User: The target is a VapC family toxin of a type II toxin-antitoxin system from Hymenobacter sp.

Target sequence: MSGRFLLDTNIIIAFLGREPAVLAHLTQAEYFAISCITAGELRYGAHNSGRVEANPHRIDELLRDAIVLGYDEQTSDLYARCKINLKRKGRPINENDLWIAATAMQHGLTLVSRDNDFAATDNLSLVRW

Starting minibinder: MSEEPEESYEAAIEAFEESDSDDEETFDKMIAAFIRLMRNGSGKEQARRLARVILARAERQEQ

Co-folded model of the target and the binder:
């Protein structure tokens, strides 16, 4: 029943905001991580927003403890394959999302996202919480 | 800060279980401990135990 997840920005915000469904899913997970792209988005959003549940201090504490995945040669190969596949379909997604999808594929993780743009991505395990 | 031994997490979890506090600072401490236990790999049992406390507190917030 447990899963291995890569979490996007909105899921992390929901977690910090105590959304019960997100908490339930995360506390039953076998493994979860975020990409370094998502870490950057969280830090930028915290500085840009001033929202209480996502302030820079809370984001710093979370990122200090979390598993944050970078990218390497394998990530770049998956990024390129993902990008050309989506181009062929006429369904391009933004660059940050391409790298997030590539990270999930590289590590065999299920991407958790509320963004419908990922739906066209072949070979991506995707769930919505 | 260095990673704490599993035995020190046991005491922290017991304290969280006995506390009735719903404040943000206590919740953040539980979340931080949970994330560290999950990252550790060997702390999965303690993480599940702490998860039950976290979920119970979150469900109270809905009321």
């Amino acid at each position: 029943m447990s899963g291995r997840f890569l979490l996007d920005t909105n899921i992390i915000i929901a977690f910090l905001g105590r959304e019960p469904a997100v908490l339930a899913h995360l506390t039953q997970a076998e493994y979860f991580a975020i990409s370094c792209i998502t870490a950057g988005e969280l830090r930028y959003g915290a500085h840009n927003s001033g929202r209480v549940e996502a302030n820079p201090h809370r984001i710093d504490e979370l990122l200090r403890d979390a598993i944050v995945l970078g990218y390497d040669e394998q990530t770049s190969d998956l990024y390129a394959r993902c990008k050309i596949n989506l181009k062929r379909k006429g369904r391009p997604i933004n660059e940050n999302d391409l790298w997030i999808a590539a990270t999930a594929m590289q590590h065999g993780l299920t991407l958790v996202s509320r963004d419908n743009d990922f739906a066209a991505t072949d070979n991506l395990s995707l769930v919505r919480w | 800060m260095s990673e704490e031994p599993e035995e020190s997490y046991e005491a922290a979890i017991e304290a969280f279980e006995e506390s009735d506090s719903d404040d943000e600072e206590t919740f953040d401490k539980m979340i931080a401990a949970f994330i560290r236990l999950m990252r550790n790999g060997s702390g999965k049992e303690q993480a599940r135990r702490l998860a039950r406390v976290i979920l119970a507190r979150a469900e109270r917030q809905e009321q």

All structures and binding outcomes here are predictions, with no measurements behind them.

The first mutant makes E24D and I31Q in binder helix 2. Glu24 forms a salt bridge with target Arg58, and Ile31 rests on target Phe15. What happens?

Reply: Predicted affinity is higher, so this mutant becomes the parent for further replacements. Binder Asp24 pairs with target Arg18. Binder Gln31 still lies against target Phe15 and adds hydrogen bonds to its backbone and to target Arg58. Glutamine may suit this partly polar site, though either replacement could be responsible.

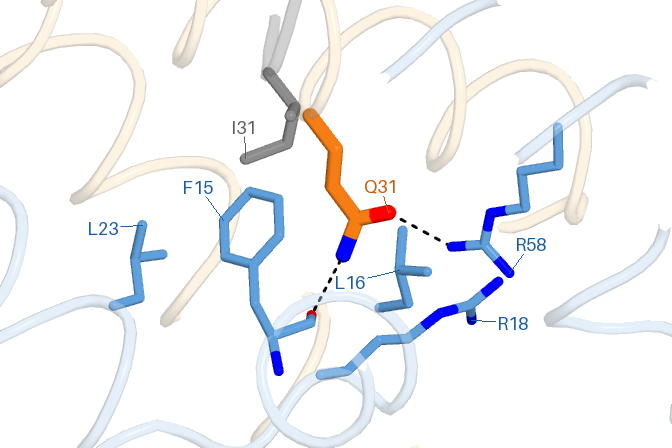
I31Q, with the old side chain gray, the new one orange, and target residues including Phe15, Arg18 and Arg58 blue. Throughout, dashed lines are the polar contacts of just the one model drawn; a bond that most other predictions lack is treated as absent in the text.

User: Binder Lys44, in helix 3, touches target Glu30 and hydrogen-bonds to its backbone. What does K44I do?

Reply: It underperforms in silico, and the parent stays. Isoleucine makes no lasting target contact, so losing hold of Glu30 altogether is the likely cost.

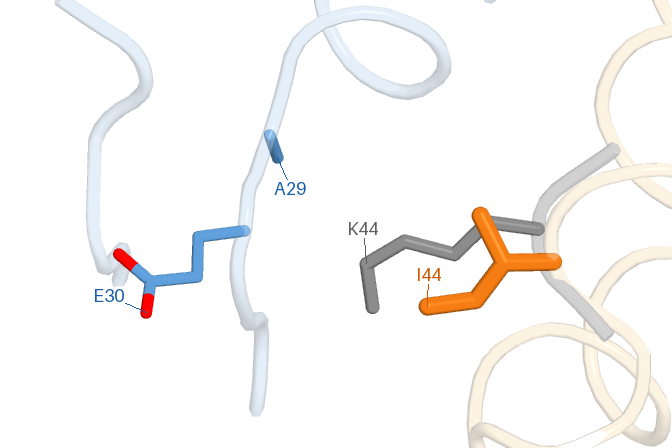
K44I beside target Ala29 and Glu30.

User: What about Q31I with A51F? Binder Gln31 bonds to target Phe15 and Arg58, and Ala51, in binder helix 3, touches target Leu23.

Reply: Predicted affinity is far lower, with no reliable binding geometry. The starting design docks with isoleucine at 31, which suggests that the bulky ring at 51 adds trouble of its own.

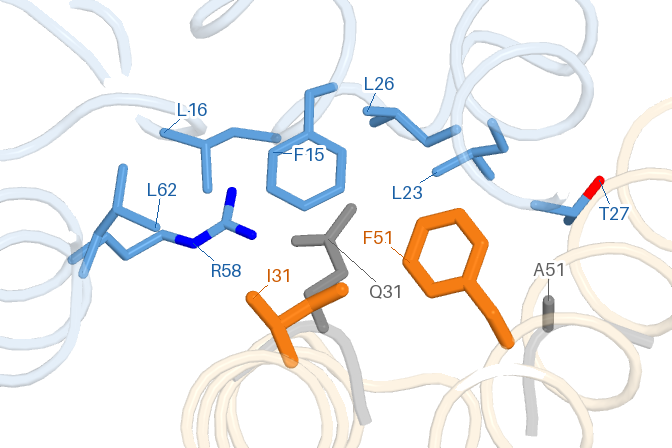
A51F and Q31I with target Phe15, Leu23, Thr27 and Arg58.

User: Next come M38L and K44T. Met38, in binder helix 2, lies against target Thr27 and Phe32, while binder Lys44 holds target Glu30.

Reply: This mutant underperforms badly in silico and cannot be placed confidently on the target. Both side chains get shorter and may fall short of their partners, but their effects cannot be separated.

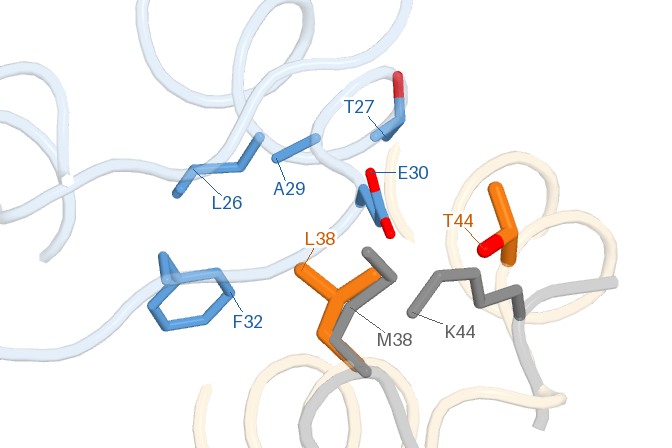
M38L and K44T near target Thr27, Glu30 and Phe32.

User: How do D28W and Q61E fare? Binder Asp28, in helix 2, pairs with target Arg58, and binder Gln61, in helix 3, hydrogen-bonds to target Arg18.

Reply: Predicted affinity is about the same, so neither is kept. The tryptophan spreads over target Leu16, Arg58, Glu61 and Leu62, and the new glutamate pairs with target Arg18. These gains may only offset the aspartate's lost salt bridge.

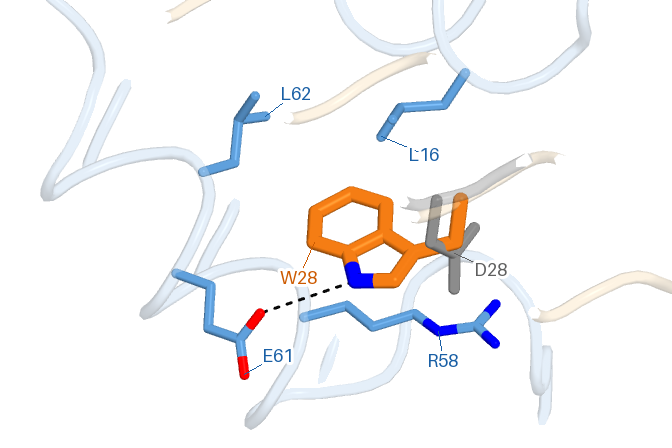
D28W among target Leu16, Arg58, Glu61 and Leu62.

User: In binder helix 3, Ala51 touches target Leu23, and Leu55 covers target Pro20 and Leu23. What follows from A51E with L55W?

Reply: Much lower predicted affinity, and no dependable complex. A charge beside a hydrophobic patch, an oversized ring, or both could keep the helix from seating.

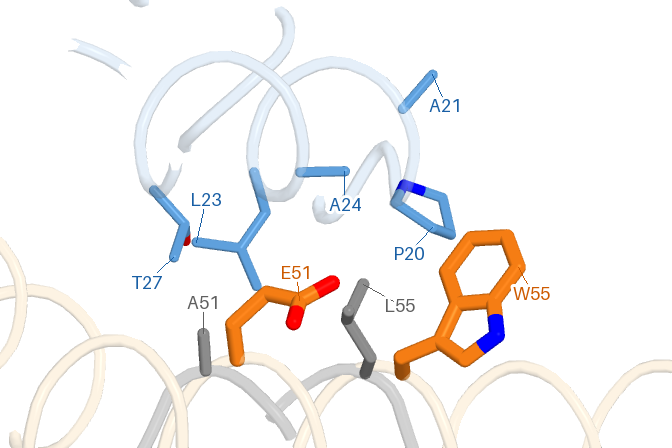
A51E and L55W facing target Pro20, Leu23 and Thr27.

User: And F27A with R39E, in binder helix 2? Phe27 leans on target Arg18, while Arg39 touches target Ile67 and hydrogen-bonds to the backbone of target Arg64 and Asp65.

Reply: The pair underperforms the parent in silico. Alanine still reaches target Arg18, and glutamate touches target Phe32 and Ile67 without the backbone bonds. A negative charge near target Asp65 may be unfavorable, and losing the aromatic ring may also matter.

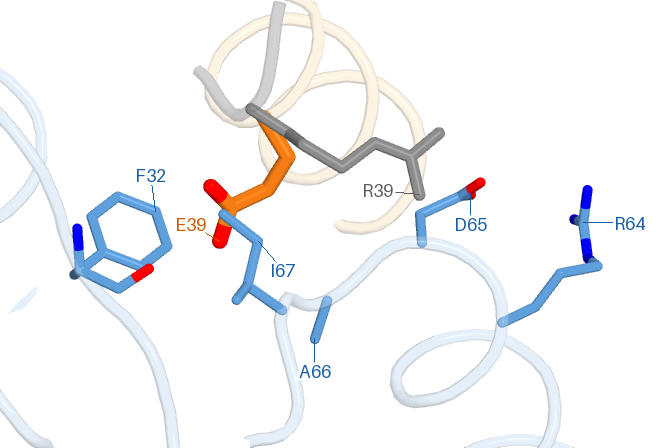
R39E with target Phe32, Arg64, Asp65 and Ile67.

User: Another mutant combines F27Y, K44I, A51E and A58S. In the parent, these positions respectively touch target Arg18, Glu30, Leu23 and, faintly, Arg18 again.

Reply: Its predicted affinity is far lower, and no trustworthy arrangement emerges. K44I is already unfavorable alone, and A51E appears in another mutant that fails to dock clearly, so both are suspects.

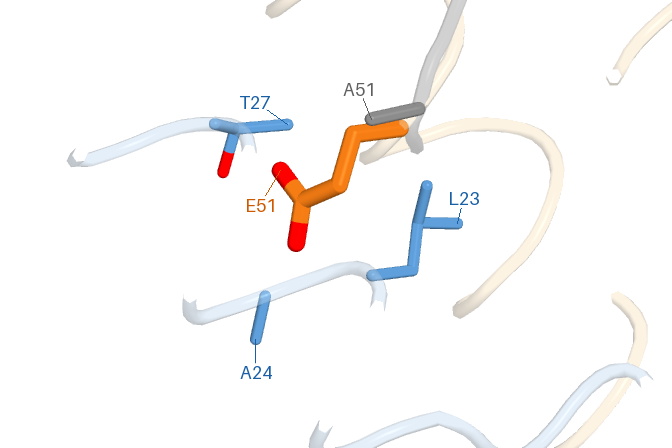
A51E near target Leu23, Ala24 and Thr27.

User: What of F34A with I35F, in binder helix 2? Phe34 contacts target Phe15, Leu23, Leu26 and Thr27, and Ile35 contacts target Phe15, Phe32, Leu62, Asp65 and Ala66.

Reply: In silico it underperforms by a wide margin, leaving the binding mode uncertain. Moving the ring along by one position probably leaves a hollow at one hydrophobic site and crowds the next.

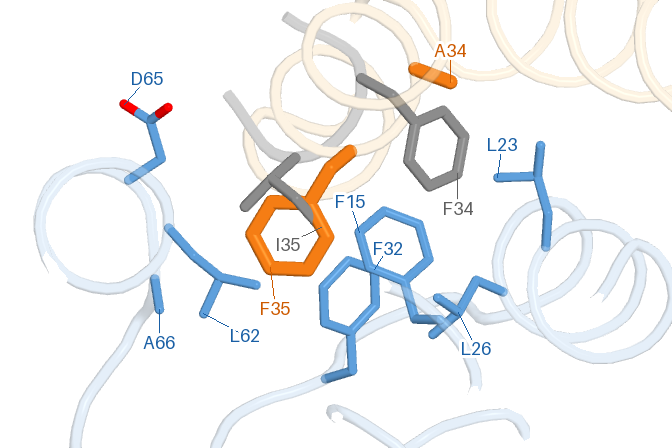
I35F and F34A amid target Phe15, Leu26, Phe32 and Leu62.

User: Binder Ala32, in helix 2, only grazes target Asp65, and binder Ala51 touches target Leu23. How does A32R with A51V compare?

Reply: It outperforms the parent in silico and takes its place. Binder Arg32 forms a salt bridge with target Glu61, and binder Val51 meets target Leu26 and Thr27. Binder Lys44 also gains a salt bridge with target Glu30. Charge pairing and a modest increase in hydrophobic bulk may both contribute.

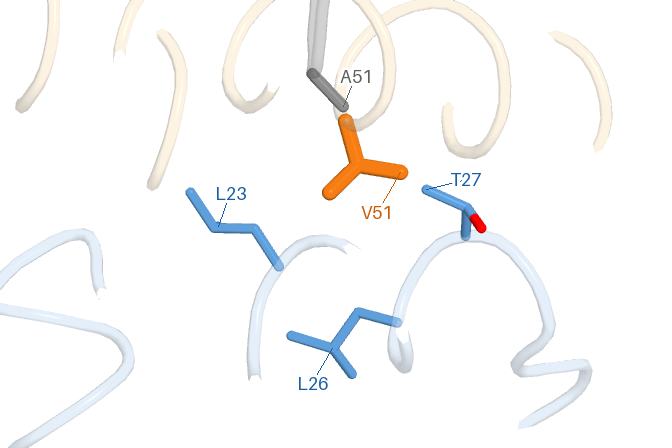
A51V against target Leu23, Leu26 and Thr27.

User: Ala58, in binder helix 3, just brushes target Arg18 and Leu23. What does A58V do alone?

Reply: Predicted affinity is higher, making this the new parent. Valine settles against target Arg18, as does binder Gln31, which gives up its bond to target Arg58. Binder Val51 now reaches target Leu23, while some contact with target Pro20 is lost. The larger side chain probably fills space that alanine leaves open.

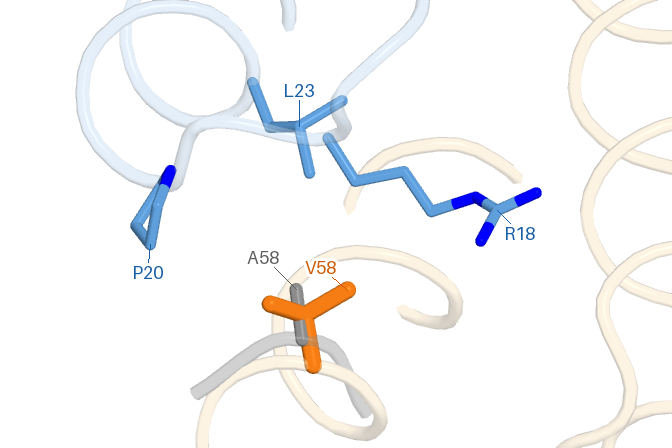
A58V beside target Arg18, Pro20 and Leu23.

User: Binder Glu62, at the end of helix 3, scarcely reaches target Pro20. What about E62R?

Reply: The mutant ties with the parent in silico and is not retained. Arginine lies more fully against target Pro20, but this peripheral contact seems to add little.

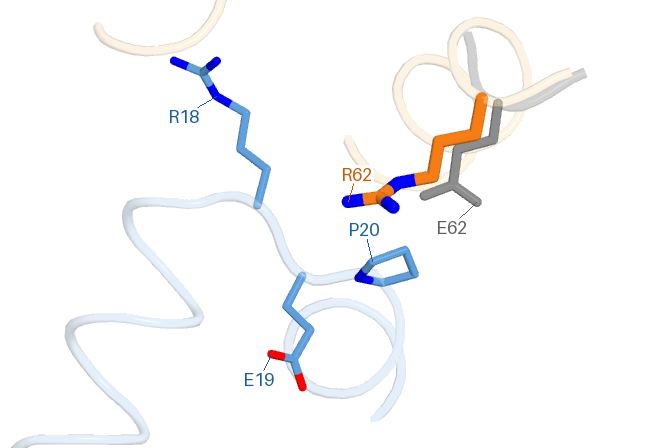
E62R near target Arg18, Glu19 and Pro20.

User: Now take E17A, I35V, N40D and K44V. Binder Glu17 in helix 1 and Asn40 in helix 2 have no steady target partners. Binder Ile35 sits in the patch around target Phe15, Phe32 and Leu62, and binder Lys44 pairs with target Glu30.

Reply: Together they outperform the parent in silico, and all are carried forward. Binder Val35 keeps its patch except for target Leu62, and binder Val44 touches target Glu30 without a salt bridge. Binder Ala17 and Asp40 make no lasting contact, while binder Arg48 gains a hydrogen bond to the backbone of target Gln28. Smaller side chains may let the helices seat better, but no single replacement can be credited.

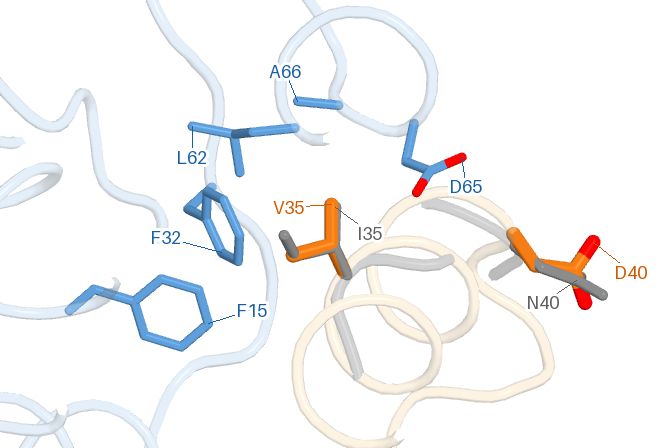
I35V and N40D with target Phe15, Phe32, Asp65 and Ala66.

User: What happens with E6K and E62R? Binder Glu6, in helix 1, has no stable target contact, and binder Glu62 skims target Pro20.

Reply: Predicted affinity is essentially unchanged, and the parent stays. Lysine finds no partner and arginine only skims the same proline, so both positions probably lie too far out to matter much.

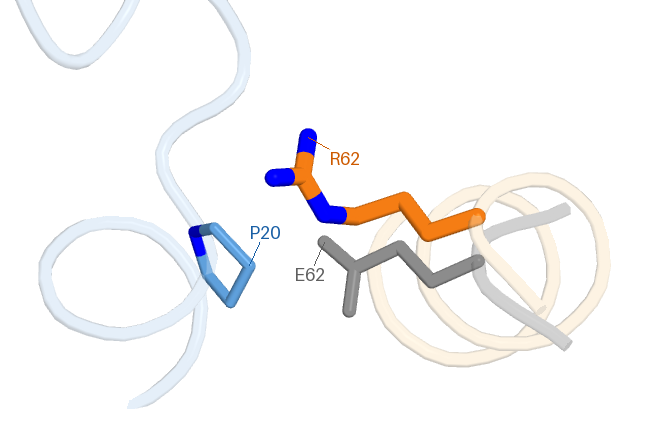
E62R next to target Pro20.

User: Consider A12E, R32L, R39K and V51I. Binder Ala12, in helix 1, has no regular partner, and binder Arg32 pairs with target Glu61 and Asp65. Binder Arg39 bonds to the target backbone at Arg64 and Asp65, and binder Val51 touches target Leu23, Leu26 and Thr27.

Reply: The mutant comes out level in silico and is set aside. Leucine touches target Glu61 without salt bridges, lysine touches target Ile67 without backbone bonds, and isoleucine keeps valine's partners. Those polar bonds may be dispensable, or their loss may be balanced by extra packing and by removing a positive charge near target Arg64.

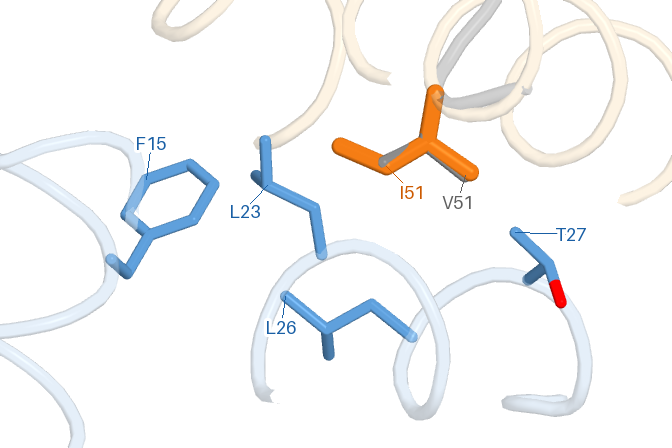
V51I with target Phe15, Leu23, Leu26 and Thr27.

User: Ile54, in binder helix 3, rests on target Leu23. How does I54Y do?

Reply: Predicted affinity is far lower. Tyrosine keeps that contact and also reaches target Arg18, which loses a backbone hydrogen bond with binder Asp24, a salt bridge with binder Asp28 and a hydrogen bond with binder Gln31. The ring appears to disrupt this polar network.

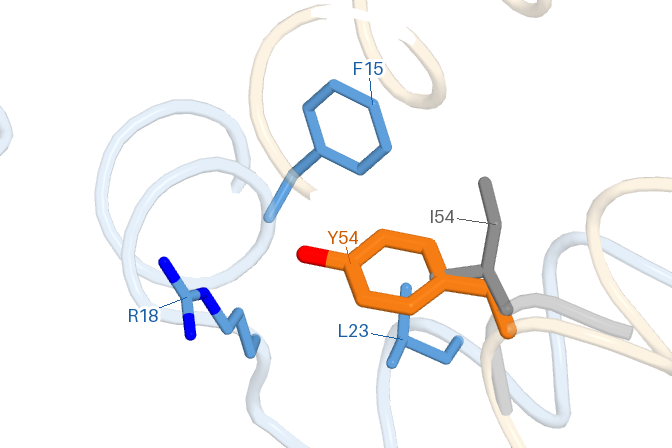
I54Y beside target Phe15, Arg18 and Leu23.

User: Binder Arg48, in helix 3, touches target Thr27 and bonds to the backbone of target Gln28 and Ala29. And R48Q?

Reply: Predicted affinity holds steady, so the parent remains. Glutamine preserves the contact with target Thr27 and the bond to target Ala29, which suggests that the positive charge is not essential.

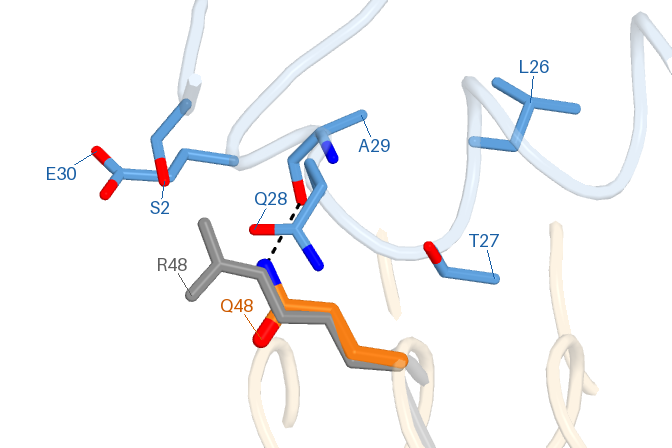
R48Q near target Thr27, Gln28 and Ala29.

User: Binder Gln31 lies against target Phe15 and Arg18 and hydrogen-bonds to both. What does Q31W give?

Reply: It underperforms severely in silico. Tryptophan contacts target Phe15, Phe32 and Leu62, but glutamine's hydrogen bonds vanish. Binder Asp24 and Asp28 each lose a bond to target Arg18, and binder Phe34 leaves target Phe15. The added hydrophobic surface apparently cannot repay that disruption.

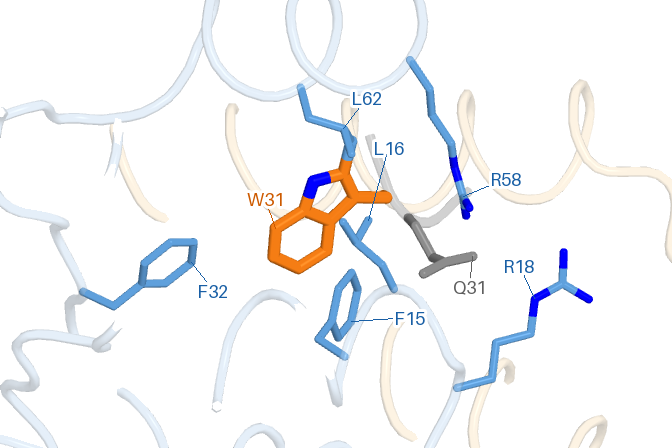
Q31W among target Phe15, Arg18, Phe32 and Leu62.

User: What about Q31R with R36N? Binder Gln31 holds target Phe15 and Arg18, and binder Arg36, in helix 2, forms a salt bridge with target Asp65.

Reply: Predicted affinity is much lower, with no convincing docked structure. Arginine at 31 might be repelled by target Arg18 and Arg58, and asparagine cannot form the salt bridge, but there are no reliable contacts to confirm either explanation.

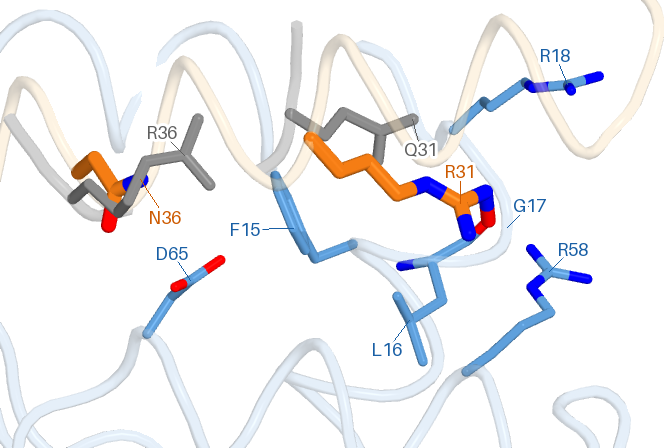
Q31R and R36N with target Phe15, Arg18, Arg58 and Asp65.

User: Which design is best overall, and what does this target want from a binder?

Reply: The best is the parent carrying E17A, E24D, I31Q, A32R, I35V, N40D, K44V, A51V and A58V. Its predicted affinity is far higher than the starting design's, and its interface is modelled with confidence.

Final sequence: MSEEPEESYEAAIEAFAESDSDDDETFDKMQRAFVRLMRDGSGVEQARRLVRVILARVERQEQ

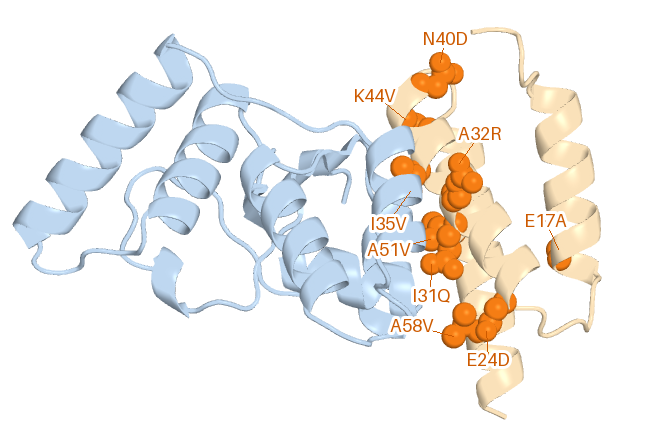
The final complex, with the target pale blue, the binder pale orange and side chains that differ from the start as orange spheres.

The predictions favor a polar network around target Arg18, supplied by binder Asp24, Asp28 and Gln31 and flanked by binder Phe27 and Val58. Glutamine at 31 both packs and hydrogen-bonds, and valine at 58 is the only gain traced to a single replacement.

Beside that network, they favor closely fitted hydrophobic side chains. In helix 2, binder Phe34, Val35 and Met38 together cover target Phe15, Leu26 and Phe32. In helix 3, binder Val51, Ile54 and Leu55 gather around target Leu23. At the rim, binder Arg32 and Arg36 complement the acidic patch of target Glu61 and Asp65, while binder Arg39 and Arg48 bond to the target backbone. Binder positions 32, 39 and 48 allow some variation, and position 44 can keep contact with target Glu30 through lysine or, in the final setting, valine.

The predictions argue against tryptophan at binder position 31, tyrosine at 54 and isoleucine at 44. With less certainty, because the replacements come in combinations, they also disfavor arginine at 31, moving the ring from 34 to 35, glutamate at 39, and a ring or negative charge at 51. Modest additions that fill a gap are favored over large rings that disturb the bonds around target Arg18.